The target was the anti-anti-sigma factor of Micromonospora pattaloongensis.

Target sequence: MGATTKSTVPLVEVAITDDIDTAAVPALTATFTEILSLRPHRVVVDLAECRGLDAAGVGMLLDVHRRLWRDGALLTLRSPTPRLRRILDLARVGHVLHIAADDGETP

Starting minibinder: MVLLRFGRKHPGAGDVQIIERPGHTIYIYTRESLKKLYKAIRRRFLELMAKGDNLTPEEEREARRAASNMRDIKEILRETQ

In silico complex, binder last:
């Protein structure tokens, strides 16, 4: 019986304060690649201060989800603004990406 | 979850590795830093609950966030052993 994939990093959180768009994707992709090398159990992306999200950004988040899922890990998007939530809903990603309920979120 | 901001507000949260980048900040937890953070959040939560009906609206928000954070941390610790 081989060792299971076991994380020594239970949680990584990433607070994003700029747009998640074509311009930001290269830097964020590099960051998430570094995070994935830590083999985290859970990754939370805090969107409370994130103002924008385009198709490239959605694509990046889906790729991060797929890479984590292969390791048995979970990606959670937390506290998206109403605008970002609408974009995520229109992209039909709510059944793939775990979006944490807004716990009465106050910016 | 406000753990990212709690990490800077809690005395015990210095166990969290923080990496600041343009446009985003990375917080990296260990089991031990999560356990310490849980205890700090629980202590603050209990202090707020001890006030009974005398919470300000800000304190009520803080208590709700603390309860949510405690649930999330407990689940993560359970799932990772």
């Amino acid at each position: 019986m081989g060792a299971t994939t076991k994380s020594t990093v239970p949680l990584v959180e990433v607070a994003i304060t700029d747009d998640i768009d074509t311009a930001a994707v290269p830097a964020l992709t590099a960051t998430f690649t570094e995070i994935l090398s830590l083999r985290p159990h859970r990754v939370v992306v805090d969107l409370a201060e994130c103002r924008g999200l385009d198709a490239a950004g959605v694509g990046m988040l889906l790729d991060v989800h797929r890479r984590l899922w292969r390791d048995g890990a979970l990606l959670t998007l937390r506290s998206p603004t109403p605008r970002l939530r609408r974009i995520l809903d229109l992209a039909r990603v709510g059944h793939v990406l775990h979006i944490a309920a807004d716990d009465g979120e106050t910016p | 979850m406000v753990l990212l901001r709690f990490g800077r507000k809690h005395p015990g949260a210095g166990d969290v590795q923080i990496i600041e980048r343009p446009g985003h900040t990375i917080y990296i937890y260990t089991r031990e830093s999560l356990k310490k953070l849980y205890k700090a959040i629980r202590r603050r939560f209990l202090e707020l609950m001890a006030k009974g009906d005398n919470l300000t609206p800000e304190e009520e928000r803080e208590a709700r966030r603390a309860a949510s954070n405690m649930r999330d941390i407990k689940e993560i610790l359970r799932e990772t052993q």

All structures and binding effects described here were computed, and none was measured.

## Candidate 1: L3N and T80Y

Once L3N and T80Y were made, the binder was predicted to grip more loosely than the template, meaning the best design so far. Binder position 3 exchanged a faint contact with target Leu11 for one with Arg78. In helix 3, Tyr80 retained target Pro10 and His41 and added Thr8. These contacts did not explain the decline, and both swaps were dropped.

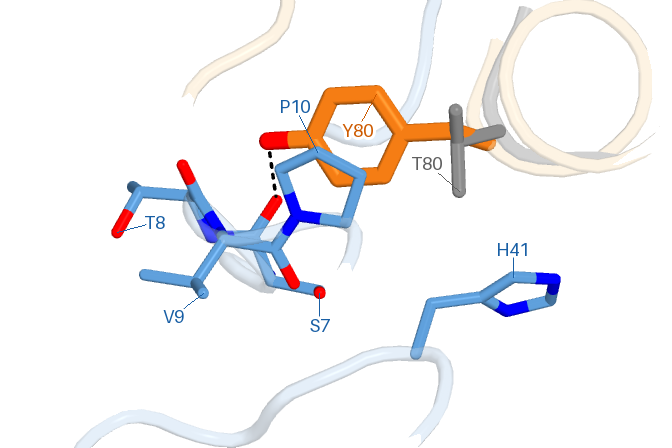
T80Y near target Thr8, Pro10 and His41, with the old side chain gray, the new one orange and target residues blue. The close-ups each come from a single predicted structure, whose polar contacts are dashed; the text counts only contacts that most of the models share.

## Candidate 2: H24S

Introducing H24S left predicted binding steady. In binder strand 2, His24 had rested against target Val14, Ile16, Leu28 and Thr31, hydrogen-bonding to the last. Serine kept only Ile16, suggesting that the ring was dispensable. The template was unchanged.

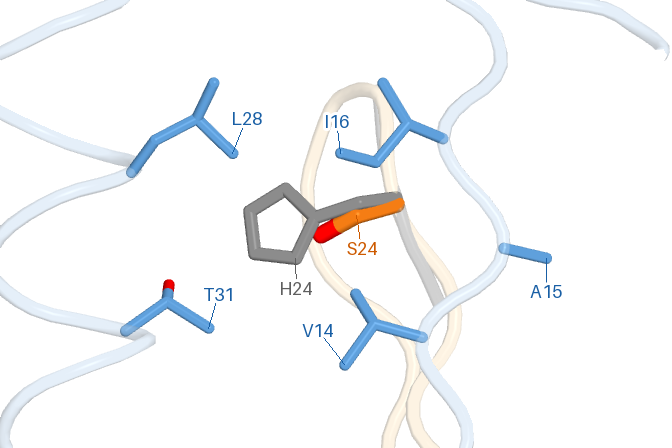
H24S with target Val14, Ile16, Leu28 and Thr31.

## Candidate 3: G23Y and I28A

The G23Y and I28A variant performed worse than the template in the predictions and was discarded. Binder Tyr23 preserved the loop's backbone hydrogen bonds to target Thr17 and reached Asp18. In strand 2, Ala28 lost isoleucine's close fit against target Val12 and Leu38. Reduced hydrophobic burial was a plausible cause, although replacing the flexible glycine could also have contributed.

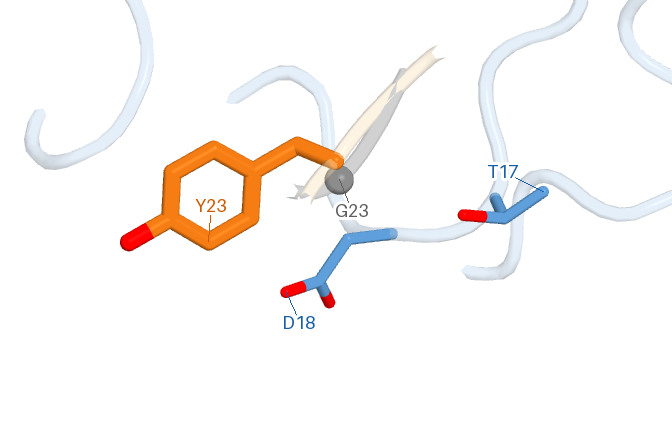
G23Y with target Thr17 and Asp18.

## Candidate 4: M1Y and E79D

Introducing M1Y and E79D gave no shift in predicted binding, and neither was kept. Binder Tyr1 lost methionine's marginal contact with target Arg78. The shorter Asp79 traded a hydrogen bond to target His41 for a salt bridge to Arg42, possibly an even exchange.

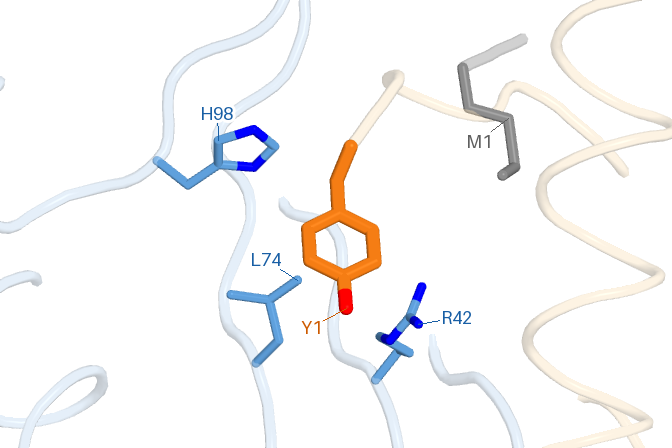
M1Y near target Arg42, Leu74 and His98, with the old binder overlaid on the new pose.

## Candidate 5: T80S

All told, the T80S variant was predicted to bind no differently, so the template stood. Binder Ser80 lay against target Pro10 and His41 as threonine had, implying that the methyl group added little.

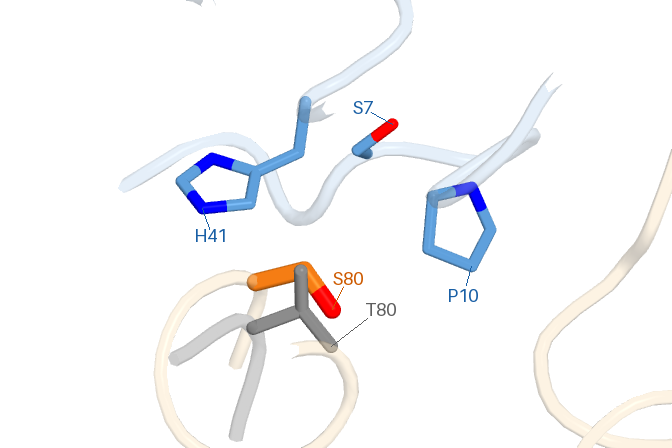
T80S with target Ser7, Pro10 and His41.

## Candidate 6: K9E and I76L

The computed effect of K9E with I76L was favorable, and this design became the template. Binder position 9 had no lasting target contact in either form. In helix 3, Leu76 stayed against target Arg42 but shifted from Pro10 to Leu11, perhaps because its different branching suited that nonpolar surface. Elsewhere, binder Arg31 met target Pro10, and binder Arg8 formed a salt bridge with target Asp46 while approaching the like-charged Arg78. Neither swap could be credited alone.

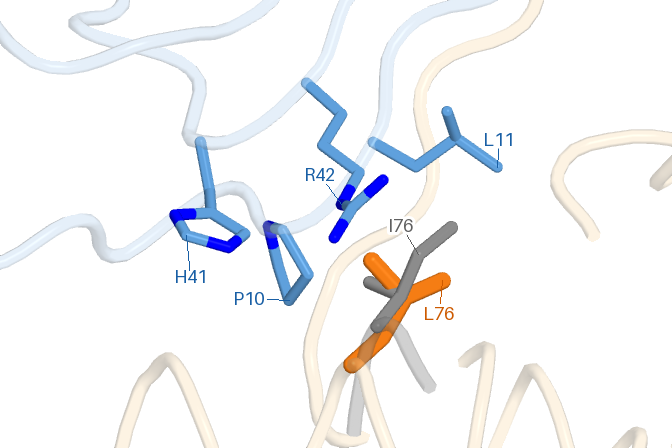
I76L with target Pro10, Leu11, His41 and Arg42.

## Candidate 7: G7A and L46N

With G7A and L46N made, the binder was expected to grip about as tightly as the template. Neither helical position engaged the target steadily before or after. Binder Leu3 gained contact with target Val44 and a backbone hydrogen bond to Arg78, without evident benefit, and the swaps were set aside.

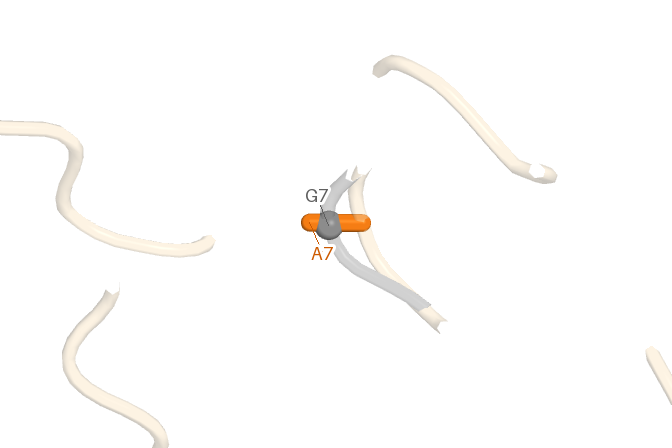
G7A, with no target residue near enough to draw.

## Candidate 8: H24A

When H24A was introduced, modelled binding held steady. Binder Ala24 merely grazed the patch around target Val14, Ile16 and Leu28 and lost the hydrogen bond to Thr31. As with serine, a small residue seemed sufficient, though the template kept histidine.

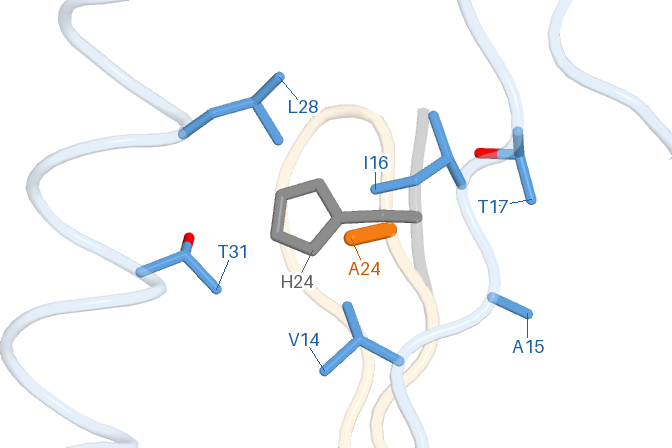
H24A with target Val14, Ile16, Leu28 and Thr31.

## Candidate 9: T25I

The T25I variant was predicted to perform on par with the template and was not adopted. Both residues joined binder strand 2 to target Ala15 through backbone hydrogen bonding, which did not require threonine's hydroxyl.

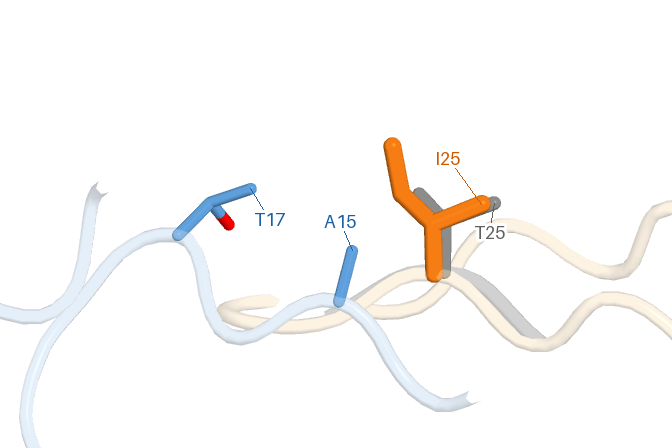
T25I with target Ala15 and Thr17.

## Candidate 10: G7L

Introducing G7L improved predicted binding, and the swap entered the template. Like glycine, Leu7 in helix 1 made no persistent target contact, so the effect appeared indirect. Binder Met1 gained a backbone hydrogen bond to target Arg78, and binder Val2 settled against target Arg78 and Asp103. Binder Arg5 no longer sat near the like-charged Arg78, while binder Leu4 and Arg8 lost their contacts with target Leu11 and Asp46, respectively.

Leucine may have repositioned the binder's amino terminus. Alanine also favors helices but had brought no gain alongside L46N, so side-chain size may have mattered.

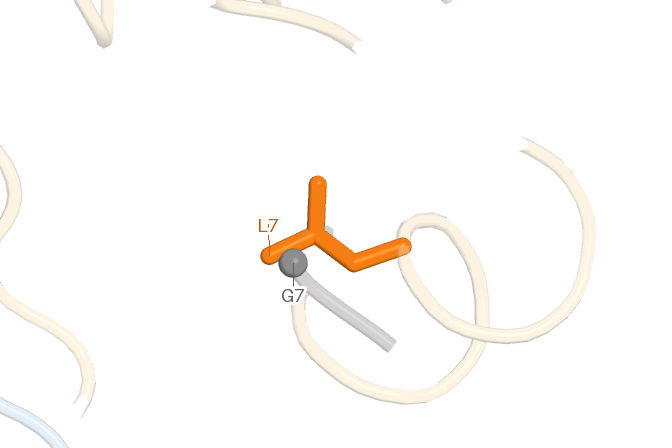
G7L, with no target residue within drawing range.

## Candidate 11: R64Q

Overall, the R64Q variant bound no differently in the model and was not retained. Neither residue at this site in binder helix 3 held a stable target contact.

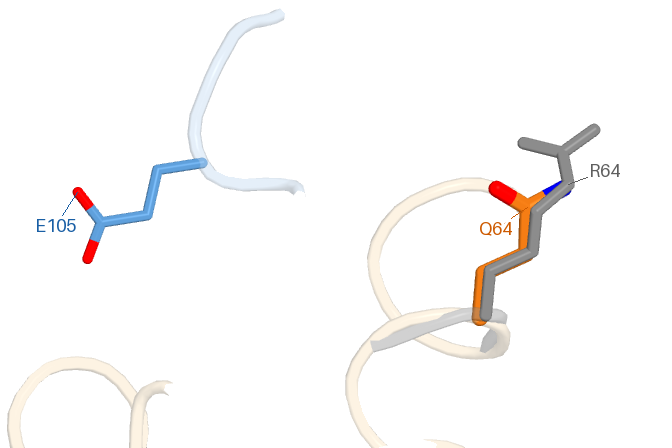
R64Q with target Glu105.

## Candidate 12: V2L and L4S

The predicted effect of V2L with L4S was neutral, leaving the template in place. Binder Leu2 kept target Arg78 but lost Asp103. Binder Ser4 replaced leucine's packing against target Glu13 and Asp46 with hydrogen bonds to Glu13, which may have compensated on this acidic surface.

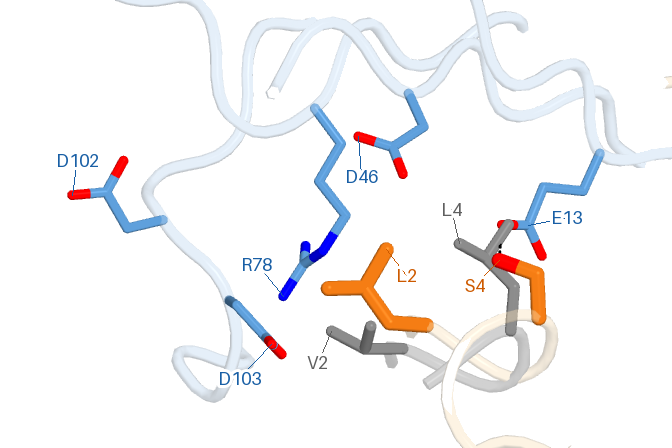
V2L and L4S with target Glu13, Asp46, Arg78 and Asp103.

## Candidate 13: L4Q and Y29I

After L4Q and Y29I were made, the predicted grip was looser than the template's, and both were rejected. Binder Gln4 only skimmed target Glu13 and Asp46, where leucine had nestled. In strand 2, Ile29 maintained backbone pairing and side-chain contact with target Leu11, but lost tyrosine's packing and hydrogen bond with Glu13. Poorer engagement of that glutamate through either swap might have explained the decline.

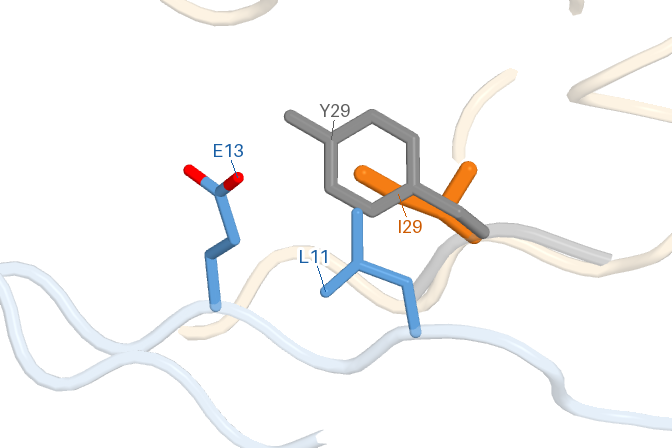
Y29I with target Leu11 and Glu13.

## Candidate 14: R64S

On introducing R64S, computed binding stayed level and the template was kept. Binder Ser64, like arginine and glutamine, formed no sustained target contact, again suggesting that this charge was unnecessary.

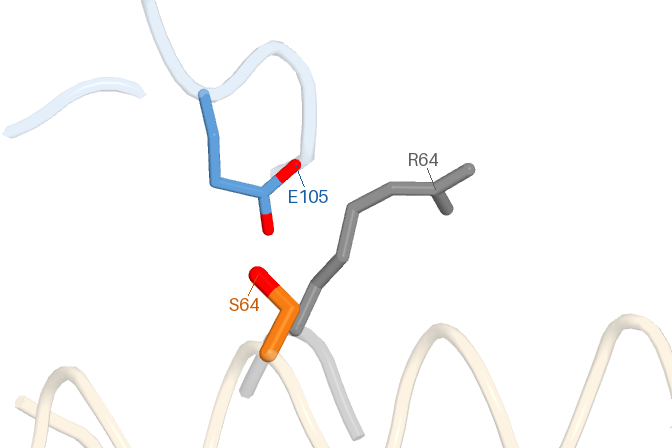
R64S with target Glu105.

## Candidate 15: V2L

Alone, V2L matched the template in predicted performance and was not carried forward. Binder Leu2 remained against target Asp103 but exchanged Arg78 for Asp102, suggesting room for either aliphatic side chain.

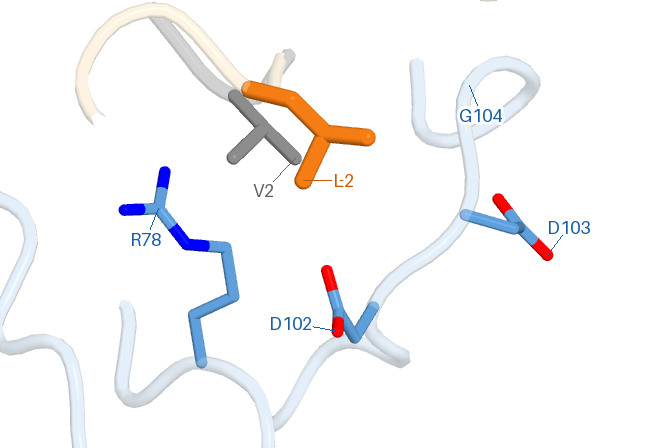
V2L with target Arg78, Asp102 and Asp103.

## Candidate 16: E75D

Making the E75D swap produced no shift in expected binding, and it was left out. Shortening this acidic side chain in binder helix 3 neither created nor removed a steady target contact.

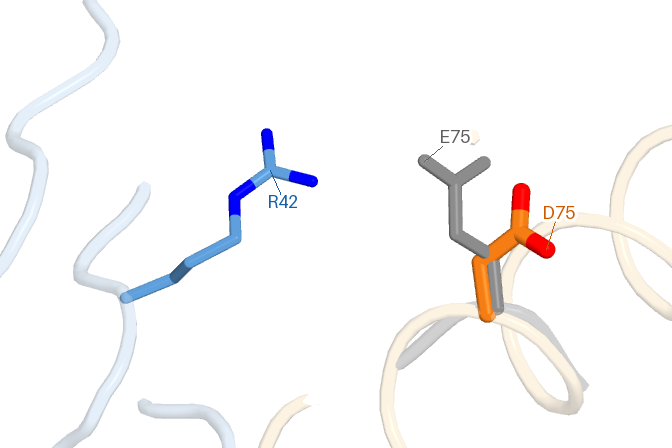
E75D with target Arg42.

## Candidate 17: I28M

On balance, the I28M variant was predicted to bind much like the template, which was retained. Binder Met28 kept target Leu38 and reached Val9, while binder Ile26 lost target Ile35. Methionine apparently supplied enough hydrophobic bulk to replace isoleucine.

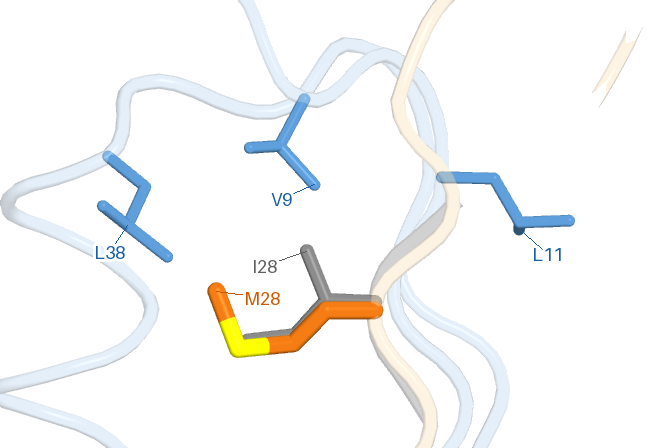
I28M with target Val9, Leu11 and Leu38.

## The resulting design

The best design was candidate 10, which carried G7L, K9E and I76L and was predicted to bind far better than the starting design, with a confidently modelled interface.

Final sequence: MVLLRFLREHPGAGDVQIIERPGHTIYIYTRESLKKLYKAIRRRFLELMAKGDNLTPEEEREARRAASNMRDIKELLRETQ

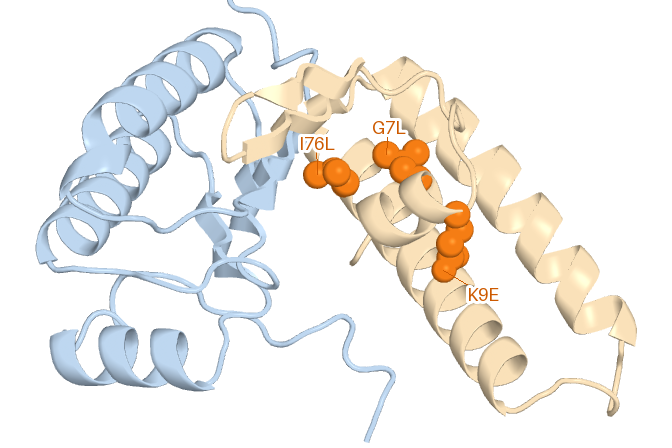
The whole final complex, with the target pale blue, the binder pale orange and side chains differing from the start as orange spheres.

The predictions favored a binder whose residues 23 to 29 paired, backbone to backbone, with target Thr17, Ala15, Glu13 and Leu11. Along that stretch, binder Ile26 and a sizeable hydrophobic residue at 28 covered target Ile35 and Leu38, while binder Tyr27 and Tyr29 engaged target Glu13. Position 24 tolerated small residues despite histidine's extensive contacts, and position 25 accepted threonine or isoleucine. Nearby, binder Arg21 complemented target Glu34.

In helix 3, the favored design placed hydrophobic Leu76 against target Pro10, Leu11, His41 and Arg42, supported by an acidic residue at 79 and threonine or serine at 80. Near the amino terminus, it had an aliphatic residue at 2, Glu9 (tested only with Leu76) and Leu7, which helped without steadily touching the target.

The predictions argued against combining Ala28 with Tyr23, Ile29 with Gln4, or Tyr80 with Asn3 in the binder. Although none of those swaps was isolated, the cautious reading was to preserve hydrophobic bulk at 28, a hydrogen-bonding aromatic ring at 29 and a small side chain at 80.